# Exploring a nanobody interface with an HTH HARE-type domain

The target is an HTH HARE-type domain-containing protein from Mycoplasmatota.

Target sequence: MTTKTMLDIAIATVSQDPSKEYSFYDIFDKVEEELKDSWVEKFVTPTTTYDKIRETKMGELHRLLTVDKRFEWVPAQNKWVARNI

Starting nanobody (the binder), numbered sequentially along the chain: QVQLVESGGGLVQAGDSLRVSCAGSGFTSSIDSMGWFRQAPGKEREFVASIFLSSVTYYADSVRGRFTISRDNAESMMYLQMNSLKPEDTAVYYCAAARNPAGRPDDEGNWDYWGQGTQVTVSS

Modelled complex:
Amino acid sequence: MTTKTMLDIAIATVSQDPSKEYSFYDIFDKVEEELKDSWVEKFVTPTTTYDKIRETKMGELHRLLTVDKRFEWVPAQNKWVARNI
Amino acid sequence: QVQLVESGGGLVQAGDSLRVSCAGSGFTSSIDSMGWFRQAPGKEREFVASIFLSSVTYYADSVRGRFTISRDNAESMMYLQMNSLKPEDTAVYYCAAARNPAGRPDDEGNWDYWGQGTQVTVSS
Repeated sequence: MTTKTMLDIAIATVSQDPSKEYSFYDIFDKVEEELKDSWVEKFVTPTTTYDKIRETKMGELHRLLTVDKRFEWVPAQNKWVARNI
Repeated sequence: QVQLVESGGGLVQAGDSLRVSCAGSGFTSSIDSMGWFRQAPGKEREFVASIFLSSVTYYADSVRGRFTISRDNAESMMYLQMNSLKPEDTAVYYCAAARNPAGRPDDEGNWDYWGQGTQVTVSS
């Protein structure tokens, strides 16, 4: 059984409509929607709040978007699109 | 109106440590990233370090392991702790800020606001 990764969800999000541009937070909201229960179960403790985990996951997404060739930054709109190739 | 003011630069010897600071004013709560760039005489300005939100950091290879960026969002402050300084670190250090998570942090075009710079000089 294959569990969806953050990268899988992010690619699916930017690919669902090739005419649309997505903000960082559009993509993160979808990632969070799908993975939040897992993050709470795995990482939240009495001393580590969900807000801290969420920030860490935002950072993971940002790094993925900036290094993976399937994402393209659109500076004029401050948005991301799927890269065709 | 956003303003960024660097401080803490100076003259130190190779091997010393130095901490530079960036004080921000006029910020809205939407500043997602802050960073440091530097420019040595006769060279292009280059990326040093950046911090996304409060803890997600990026470093240029030339400073990784020696420099540490940190941020105090409550006080609108950012710091760069520079250890094991080398003469090659001599430069004007610039503070930068971006309102949202832009593209790659090492691209100057992704930063909305810039400070005036503070001189760091490392003698051999």

The structures and binding effects described here, however plausible, are computed predictions rather than measurements.

## 1. D32->I

Might the D32->I variant be expected to bind the target more poorly than the starting nanobody?

Result: No; it should bind better. The starting design has no reliably placed complex, whereas the variant does, with I32 in CDR1 just brushing target Y25. Trading a charged side chain for a hydrophobic one may suit that aromatic neighbour, though so light a contact explains little. This candidate becomes the current lead.

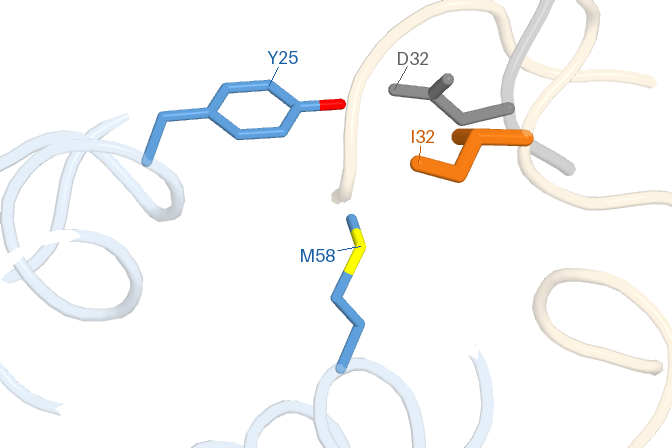
D32->I beside target Y25 and M58, with the old side chain gray, the new one orange and target residues blue. Dashes in these pictures mark polar contacts in a single prediction; the discussion ignores those that don't recur across predictions.

## 2. S55->F/N100->G/P105->D

What's the predicted verdict on S55->F/N100->G/P105->D?

Result: Unfavourable, with much weaker binding. In the lead, binder S55 (CDR2) grazes target E55 and T56, while N100 and P105 (CDR3) graze target N78 and T66, respectively. The variant cannot be placed reliably. Added bulk, a looser loop or the new charge could each be responsible.

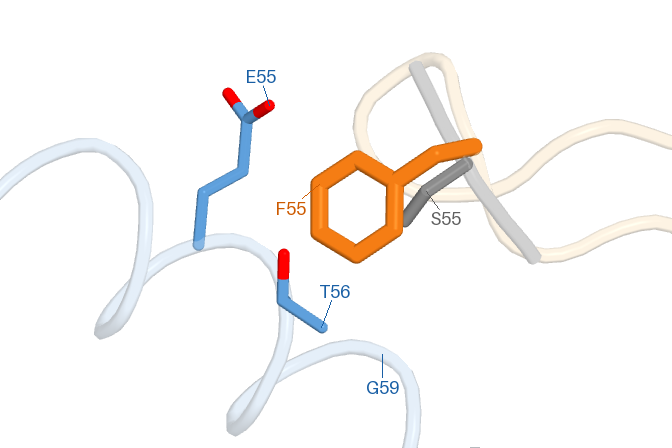
S55->F with target E55, T56 and G59, the variant laid onto the earlier design's pose.

## 3. L53->V/A102->P/N110->K

Is complex formation predicted to be favoured or disfavoured by L53->V/A102->P/N110->K?

Result: Disfavoured. The lead's L53 (CDR2) rests against target E55 and M58. In CDR3, A102 lies against target W73 and hydrogen-bonds through its backbone to H62, while N110 bonds to W73. No dependable pose remains. Valine's shorter reach, proline's missing backbone NH and lysine's charge are all possible causes.

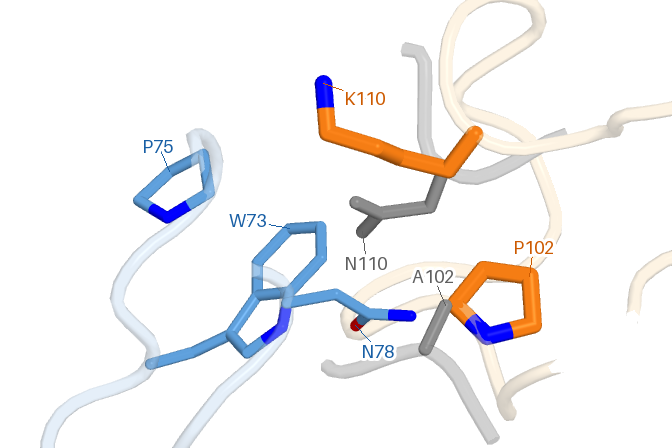
A102->P and N110->K with target W73, P75 and N78.

## 4. F52->L/S54->R/G103->Q

Hypothetically, would F52->L/S54->R/G103->Q make this nanobody worse at binding the target or better?

Result: Much worse, by prediction. Binder F52 in CDR2 nestles among the target's helical residues F24, M58, G59 and H62. Binder S54 skims target E55, and G103 in CDR3 skims H62, T66, W73 and W80. The candidate removes an aromatic ring and enlarges two small residues, leaving the complex uncertain and no single change to blame.

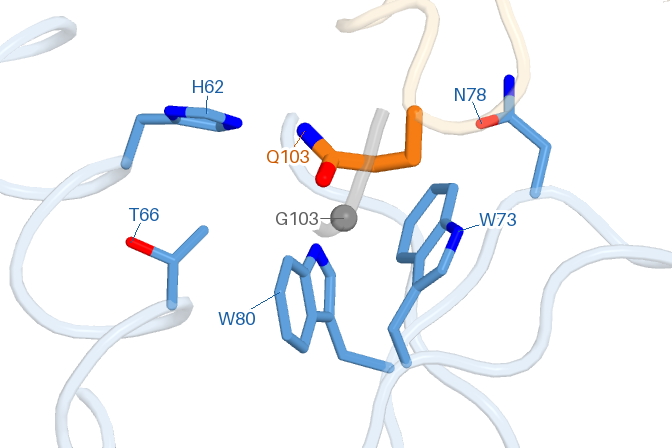
G103->Q with target H62, T66, W73, N78 and W80.

## 5. G103->W

Would G103->W be expected to leave the nanobody binding any differently from the current lead?

Result: Yes, far more weakly. Tryptophan might seem a natural partner for target W73 and W80, but the variant finds no convincing pose. Glycine already comes close to both, and to H62 and T66, so there is probably no room for a large ring. The loop may also need glycine's backbone freedom.

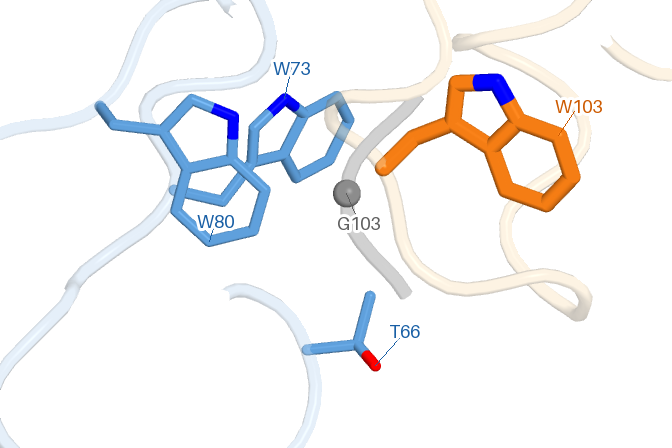
G103->W with target T66, W73 and W80.

## 6. N100->R

Claim: the N100->R variant and the current lead are predicted to bind about equally. True or false?

Result: False; the variant should bind far better. Where N100 only grazes target N78, R100 lies against target Y25 and makes a backbone hydrogen bond to it. Arginine's long, flat-ended side chain is well suited to an aromatic face.

Binder P101 also switches from target F24 and Y25 to the strand residues W73 and N78, and binder Y58 gains packing on target T66. Binder N110 gives up its bond to W73. The benefit plausibly comes from this reseating of CDR3 as a whole. The current lead now carries D32->I/N100->R.

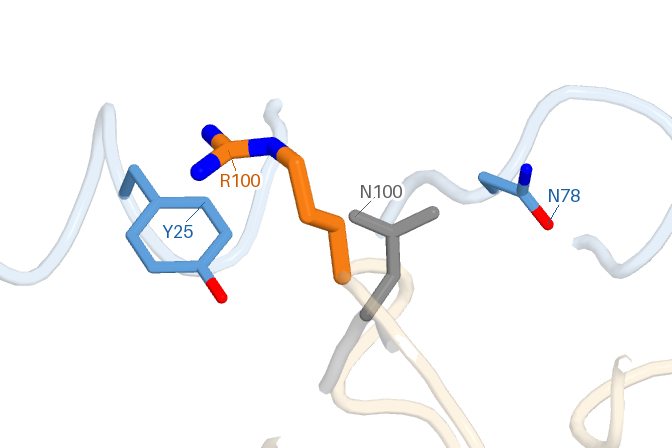
N100->R with target Y25 and N78.

## 7. R104->G

Might the R104->G variant be expected to bind the target more poorly?

Result: Yes, much poorer binding is expected. R104 in CDR3 lies against target W73 and W80 and hydrogen-bonds to the backbone of T66. Glycine has no side chain to do either job, which probably explains why the complex can no longer be placed with confidence.

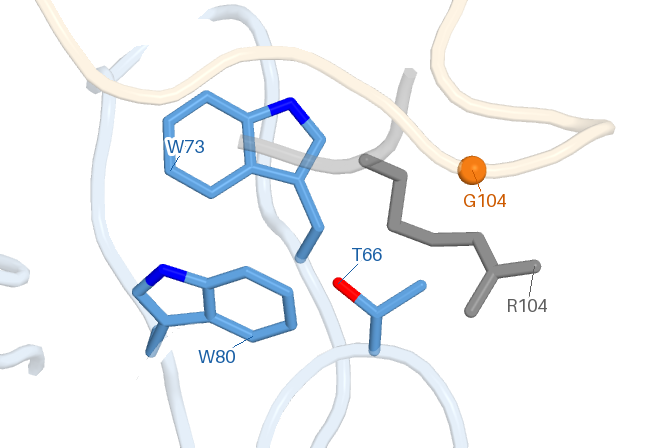
R104->G with target T66, W73 and W80, the variant laid onto the earlier design's pose.

## 8. L53->G

What's the predicted verdict on L53->G?

Result: Unfavourable, with far weaker binding. Leucine presses against target E55, which glycine hardly reaches. Binder F52 loses target F24, R100 loses its bond to target Y25, and binder P101 slips from W73 back to F24 and Y25. Although binder A102 picks up W73, leucine's bulk seems to help hold both loops in place.

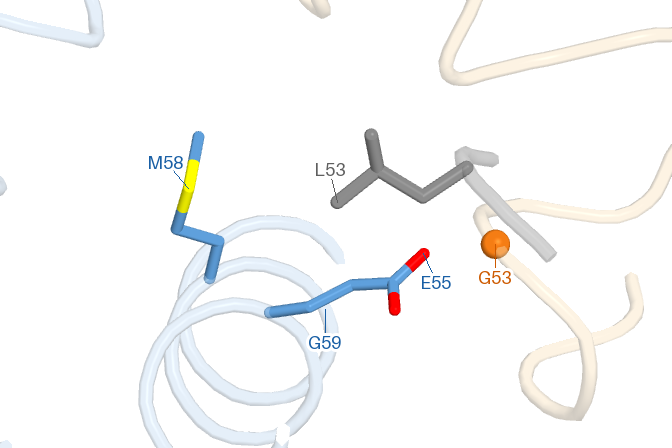
L53->G with target E55, M58 and G59.

## 9. S54->W/Y58->K/G103->I

Is complex formation predicted to be favoured or disfavoured by S54->W/Y58->K/G103->I?

Result: Strongly disfavoured. The lead's Y58 (CDR2) lies across target H62, R63 and T66, hydrogen-bonding to H62 and the R63 backbone. Binder G103 makes a backbone bond to H62, and S54 skims target E55. The variant has no trustworthy pose. Lysine near R63 may be repelled, and either bulky replacement may crowd the interface, but these effects cannot be separated.

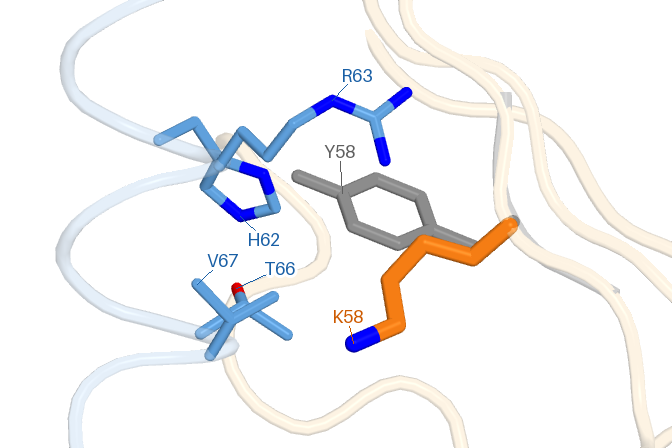
Y58->K with target H62, R63, T66 and V67, the variant laid onto the earlier design's pose.

## 10. D112->A

Hypothetically, would D112->A make this nanobody worse at binding the target or better?

Result: Much worse, according to the prediction. Neither aspartate nor alanine at this CDR3 position makes lasting contact with the target, so the contacts do not explain the loss. Aspartate may support the loop's own shape.

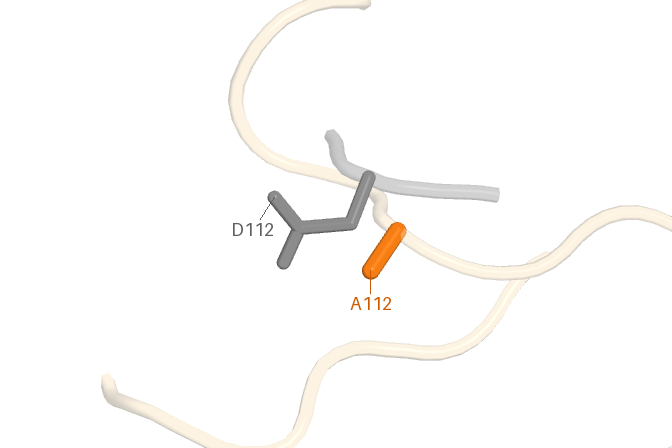
D112->A, with no target residue close enough to be drawn.

## 11. T57->E

Would T57->E be expected to leave the nanobody binding any differently from the current lead?

Result: Yes, much more weakly. This CDR2 position keeps its backbone hydrogen bond to target R63, but glutamate adds no salt bridge. Meanwhile, binder R100 loses its bond to target Y25, and P101 leaves target W73 and N78 for F24 and Y25. Why CDR3 shifts is unclear.

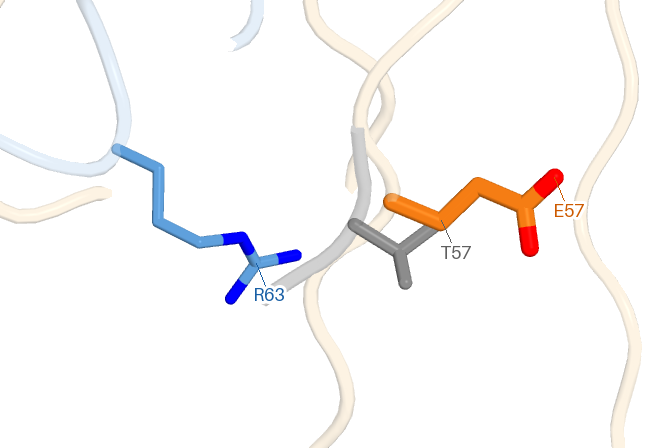
T57->E with target R63.

## 12. A102->L

Claim: the A102->L variant and the current lead are predicted to bind about equally. True or false?

Result: False; the variant should bind far worse. Alanine tucks against target F24 and makes backbone bonds to H62 and W80, of which leucine retains only the H62 bond. Binder R100 trades its Y25 bond for packing on target N78, P101 moves from target W73 to F24, and binder Y58 loses its bond to the R63 backbone. Leucine is probably too large for this spot.

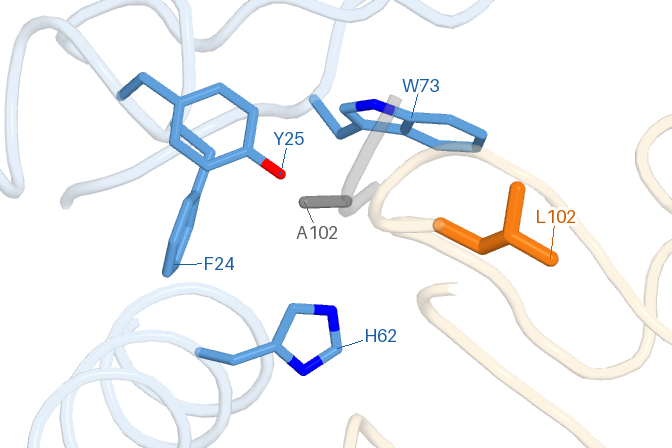
A102->L with target F24, Y25, H62 and W73.

## 13. S55->T/P101->I/W111->Y

Might the S55->T/P101->I/W111->Y variant be expected to bind the target more poorly?

Result: No; it should bind better. Binder T55 lightly meets target E55, T56 and G59, where serine has no persistent contact. I101 preserves proline's packing on target W73 and N78, and binder position 111 makes no lasting contact either way. Slightly fuller packing may help, but no one change can be credited. All three join the current lead.

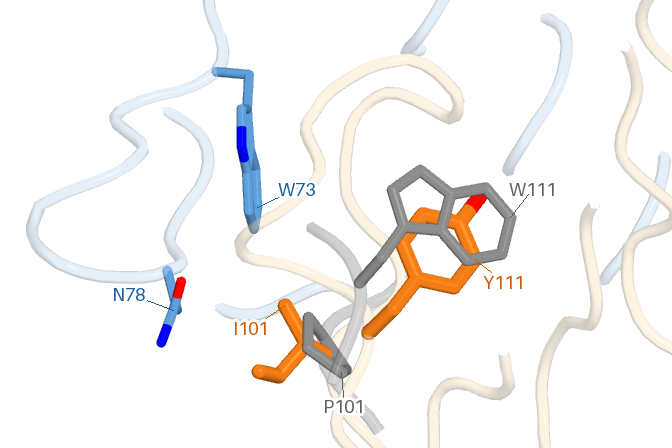
P101->I and W111->Y with target W73 and N78.

## 14. R100->M/R104->I/N110->P

What's the predicted verdict on R100->M/R104->I/N110->P?

Result: Unfavourable, with much weaker binding and no reliable pose. In the lead, R100 bonds through its backbone to target Y25, R104 engages T66, W73 and W80, and N110 grazes W73. Hydrophobic replacements may be poor substitutes for the arginines, although proline could also distort CDR3.

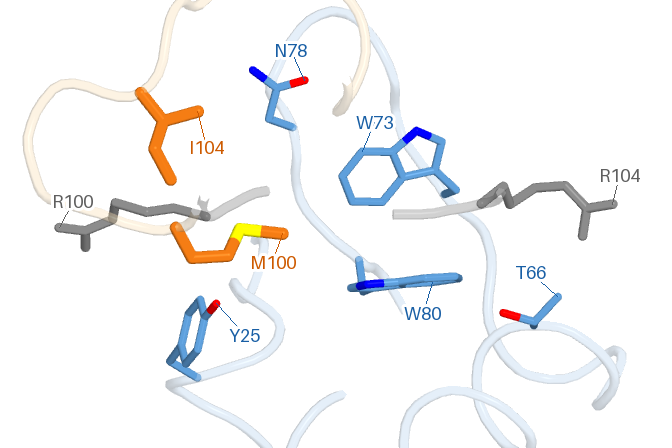
R104->I and R100->M with target Y25, T66, W73, N78 and W80, the variant laid onto the earlier design's pose.

## 15. F52->L

Is complex formation predicted to be favoured or disfavoured by F52->L?

Result: Strongly disfavoured. Phenylalanine covers target F24, M58, G59 and H62, while leucine keeps only H62. Binder I101 leaves target W73 for F24 and M58 and takes over the backbone bond to Y25 from R100. Binder V56 also loses target R63. Hydrophobicity alone seems insufficient here; the ring's shape probably matters.

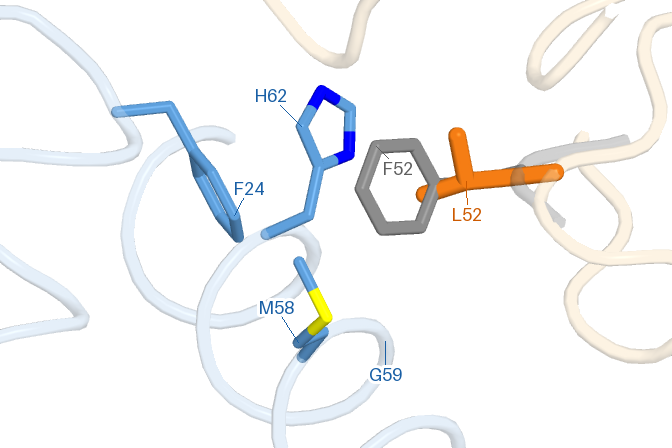
F52->L with target F24, M58, G59 and H62.

## 16. Y58->W

Hypothetically, would Y58->W make this nanobody worse at binding the target or better?

Result: Far worse, as modelled. Tyrosine combines packing along target H62, R63 and T66 with hydrogen bonds to H62 and the R63 backbone. With tryptophan, no clear pose emerges. Its wider ring and differently placed donor probably cannot reproduce that fit.

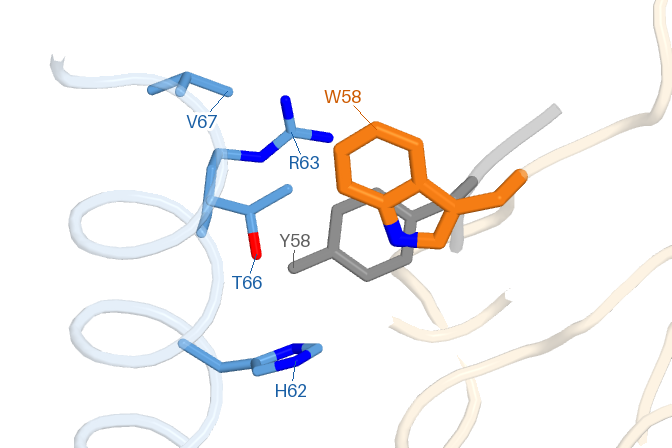
Y58->W with target H62, R63, T66 and V67.

## 17. F52->Y/L53->F/Y58->F

Would F52->Y/L53->F/Y58->F be expected to leave the nanobody binding any differently from the current lead?

Result: Yes, far more weakly. Binder Y52 keeps only H62 of phenylalanine's target partners, while F53 matches leucine's contacts with E55 and M58. Binder F58 still lies on H62 and R63 but loses T66 and tyrosine's hydrogen bonds. I101 again leaves target W73 and N78 for F24 and M58, replacing R100 at Y25. The hydroxyl added at 52 and the one removed at 58 are both suspects, though neither is tested alone.

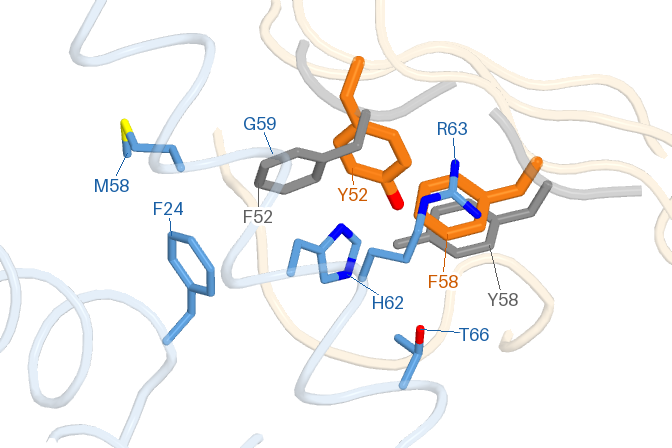
Y58->F and F52->Y with target F24, M58, G59, H62, R63 and T66.

## 18. Y58->T

Claim: the Y58->T variant and the current lead are predicted to bind about equally. True or false?

Result: False; the variant should bind much worse. Threonine maintains none of tyrosine's contacts with target H62, R63 and T66. It has a hydroxyl, but presumably lacks the reach to use it, and offers no ring to lay along the helix.

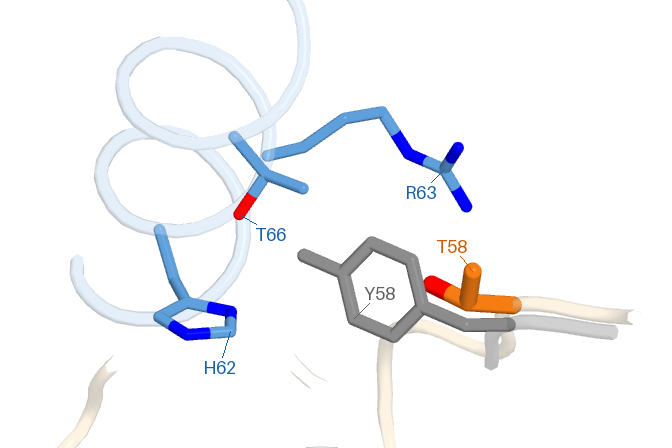
Y58->T with target H62, R63 and T66.

## 19. A102->D

Might the A102->D variant be expected to bind the target more poorly?

Result: Yes, far poorer binding is expected. Like alanine, aspartate meets target F24 and bonds to W80, and it adds W73 packing and a bond to the F24 backbone. However, binder R100 switches its bonding from target Y25 to N78, and I101 moves from W73 and N78 to F24 and Y25. Burying a charge among aromatics and displacing the loop probably outweigh the new contacts.

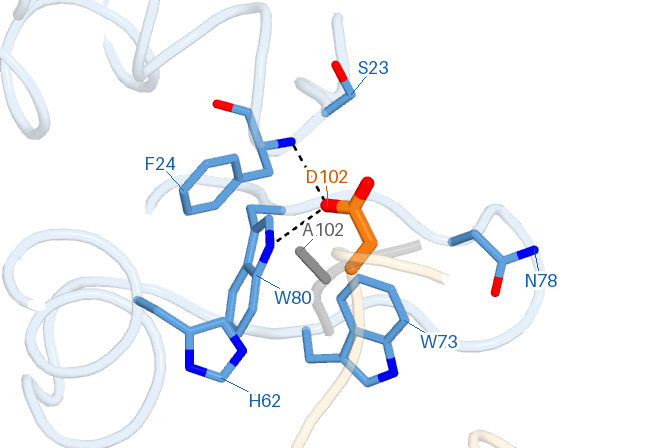
A102->D with target S23, F24, H62, W73, N78 and W80.

## What this target wants from a binder

The best design is candidate 13, carrying D32->I/S55->T/N100->R/P101->I/W111->Y. It is predicted to bind far better than the starting nanobody, with a confidently modelled interface.

Final sequence: QVQLVESGGGLVQAGDSLRVSCAGSGFTSSIISMGWFRQAPGKEREFVASIFLSTVTYYADSVRGRFTISRDNAESMMYLQMNSLKPEDTAVYYCAAARRIAGRPDDEGNYDYWGQGTQVTVSS

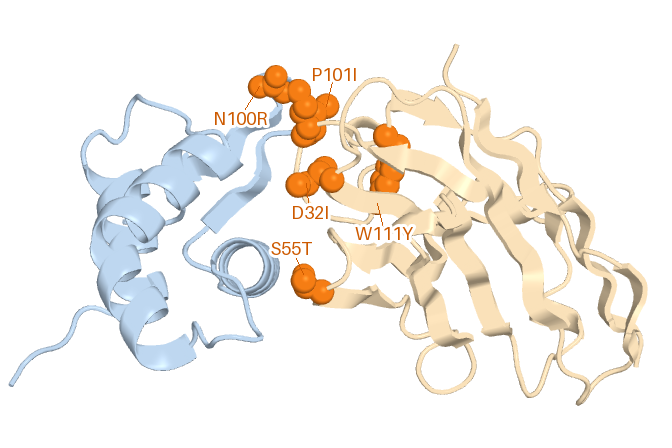
The whole final complex, with the target pale blue, the binder pale orange and side chains that differ from the start as orange spheres.

Along the target helix spanning E55 to T66, the predictions favour a close-fitting CDR2: phenylalanine at binder position 52, a substantial hydrophobic side chain at 53, and tyrosine at 58 for both packing and hydrogen bonding. Binder V56 rests on target G59 and R63, and the T57 backbone bonds to R63.

In CDR3, they favour arginine at 100 beside target Y25, a nonpolar residue at 101 on W73 and N78, small alanine and glycine at 102 and 103, and arginine at 104 against W73 and W80. Binder P105 on target T66 and D107 bonded to W73 complete the interface. Outside these main contacts, isoleucine is preferred to aspartate at binder position 32.

The predictions argue against bulk at 102 or 103, negative charge at 57 or 102, trimming 52, 53, 58 or 104, tryptophan at 58, and removing D112 merely because it makes no target contact. New contacts alone are a poor guide: whenever binder residue 101 leaves target W73 for F24 and R100 loses its bond to Y25, predicted binding falls sharply.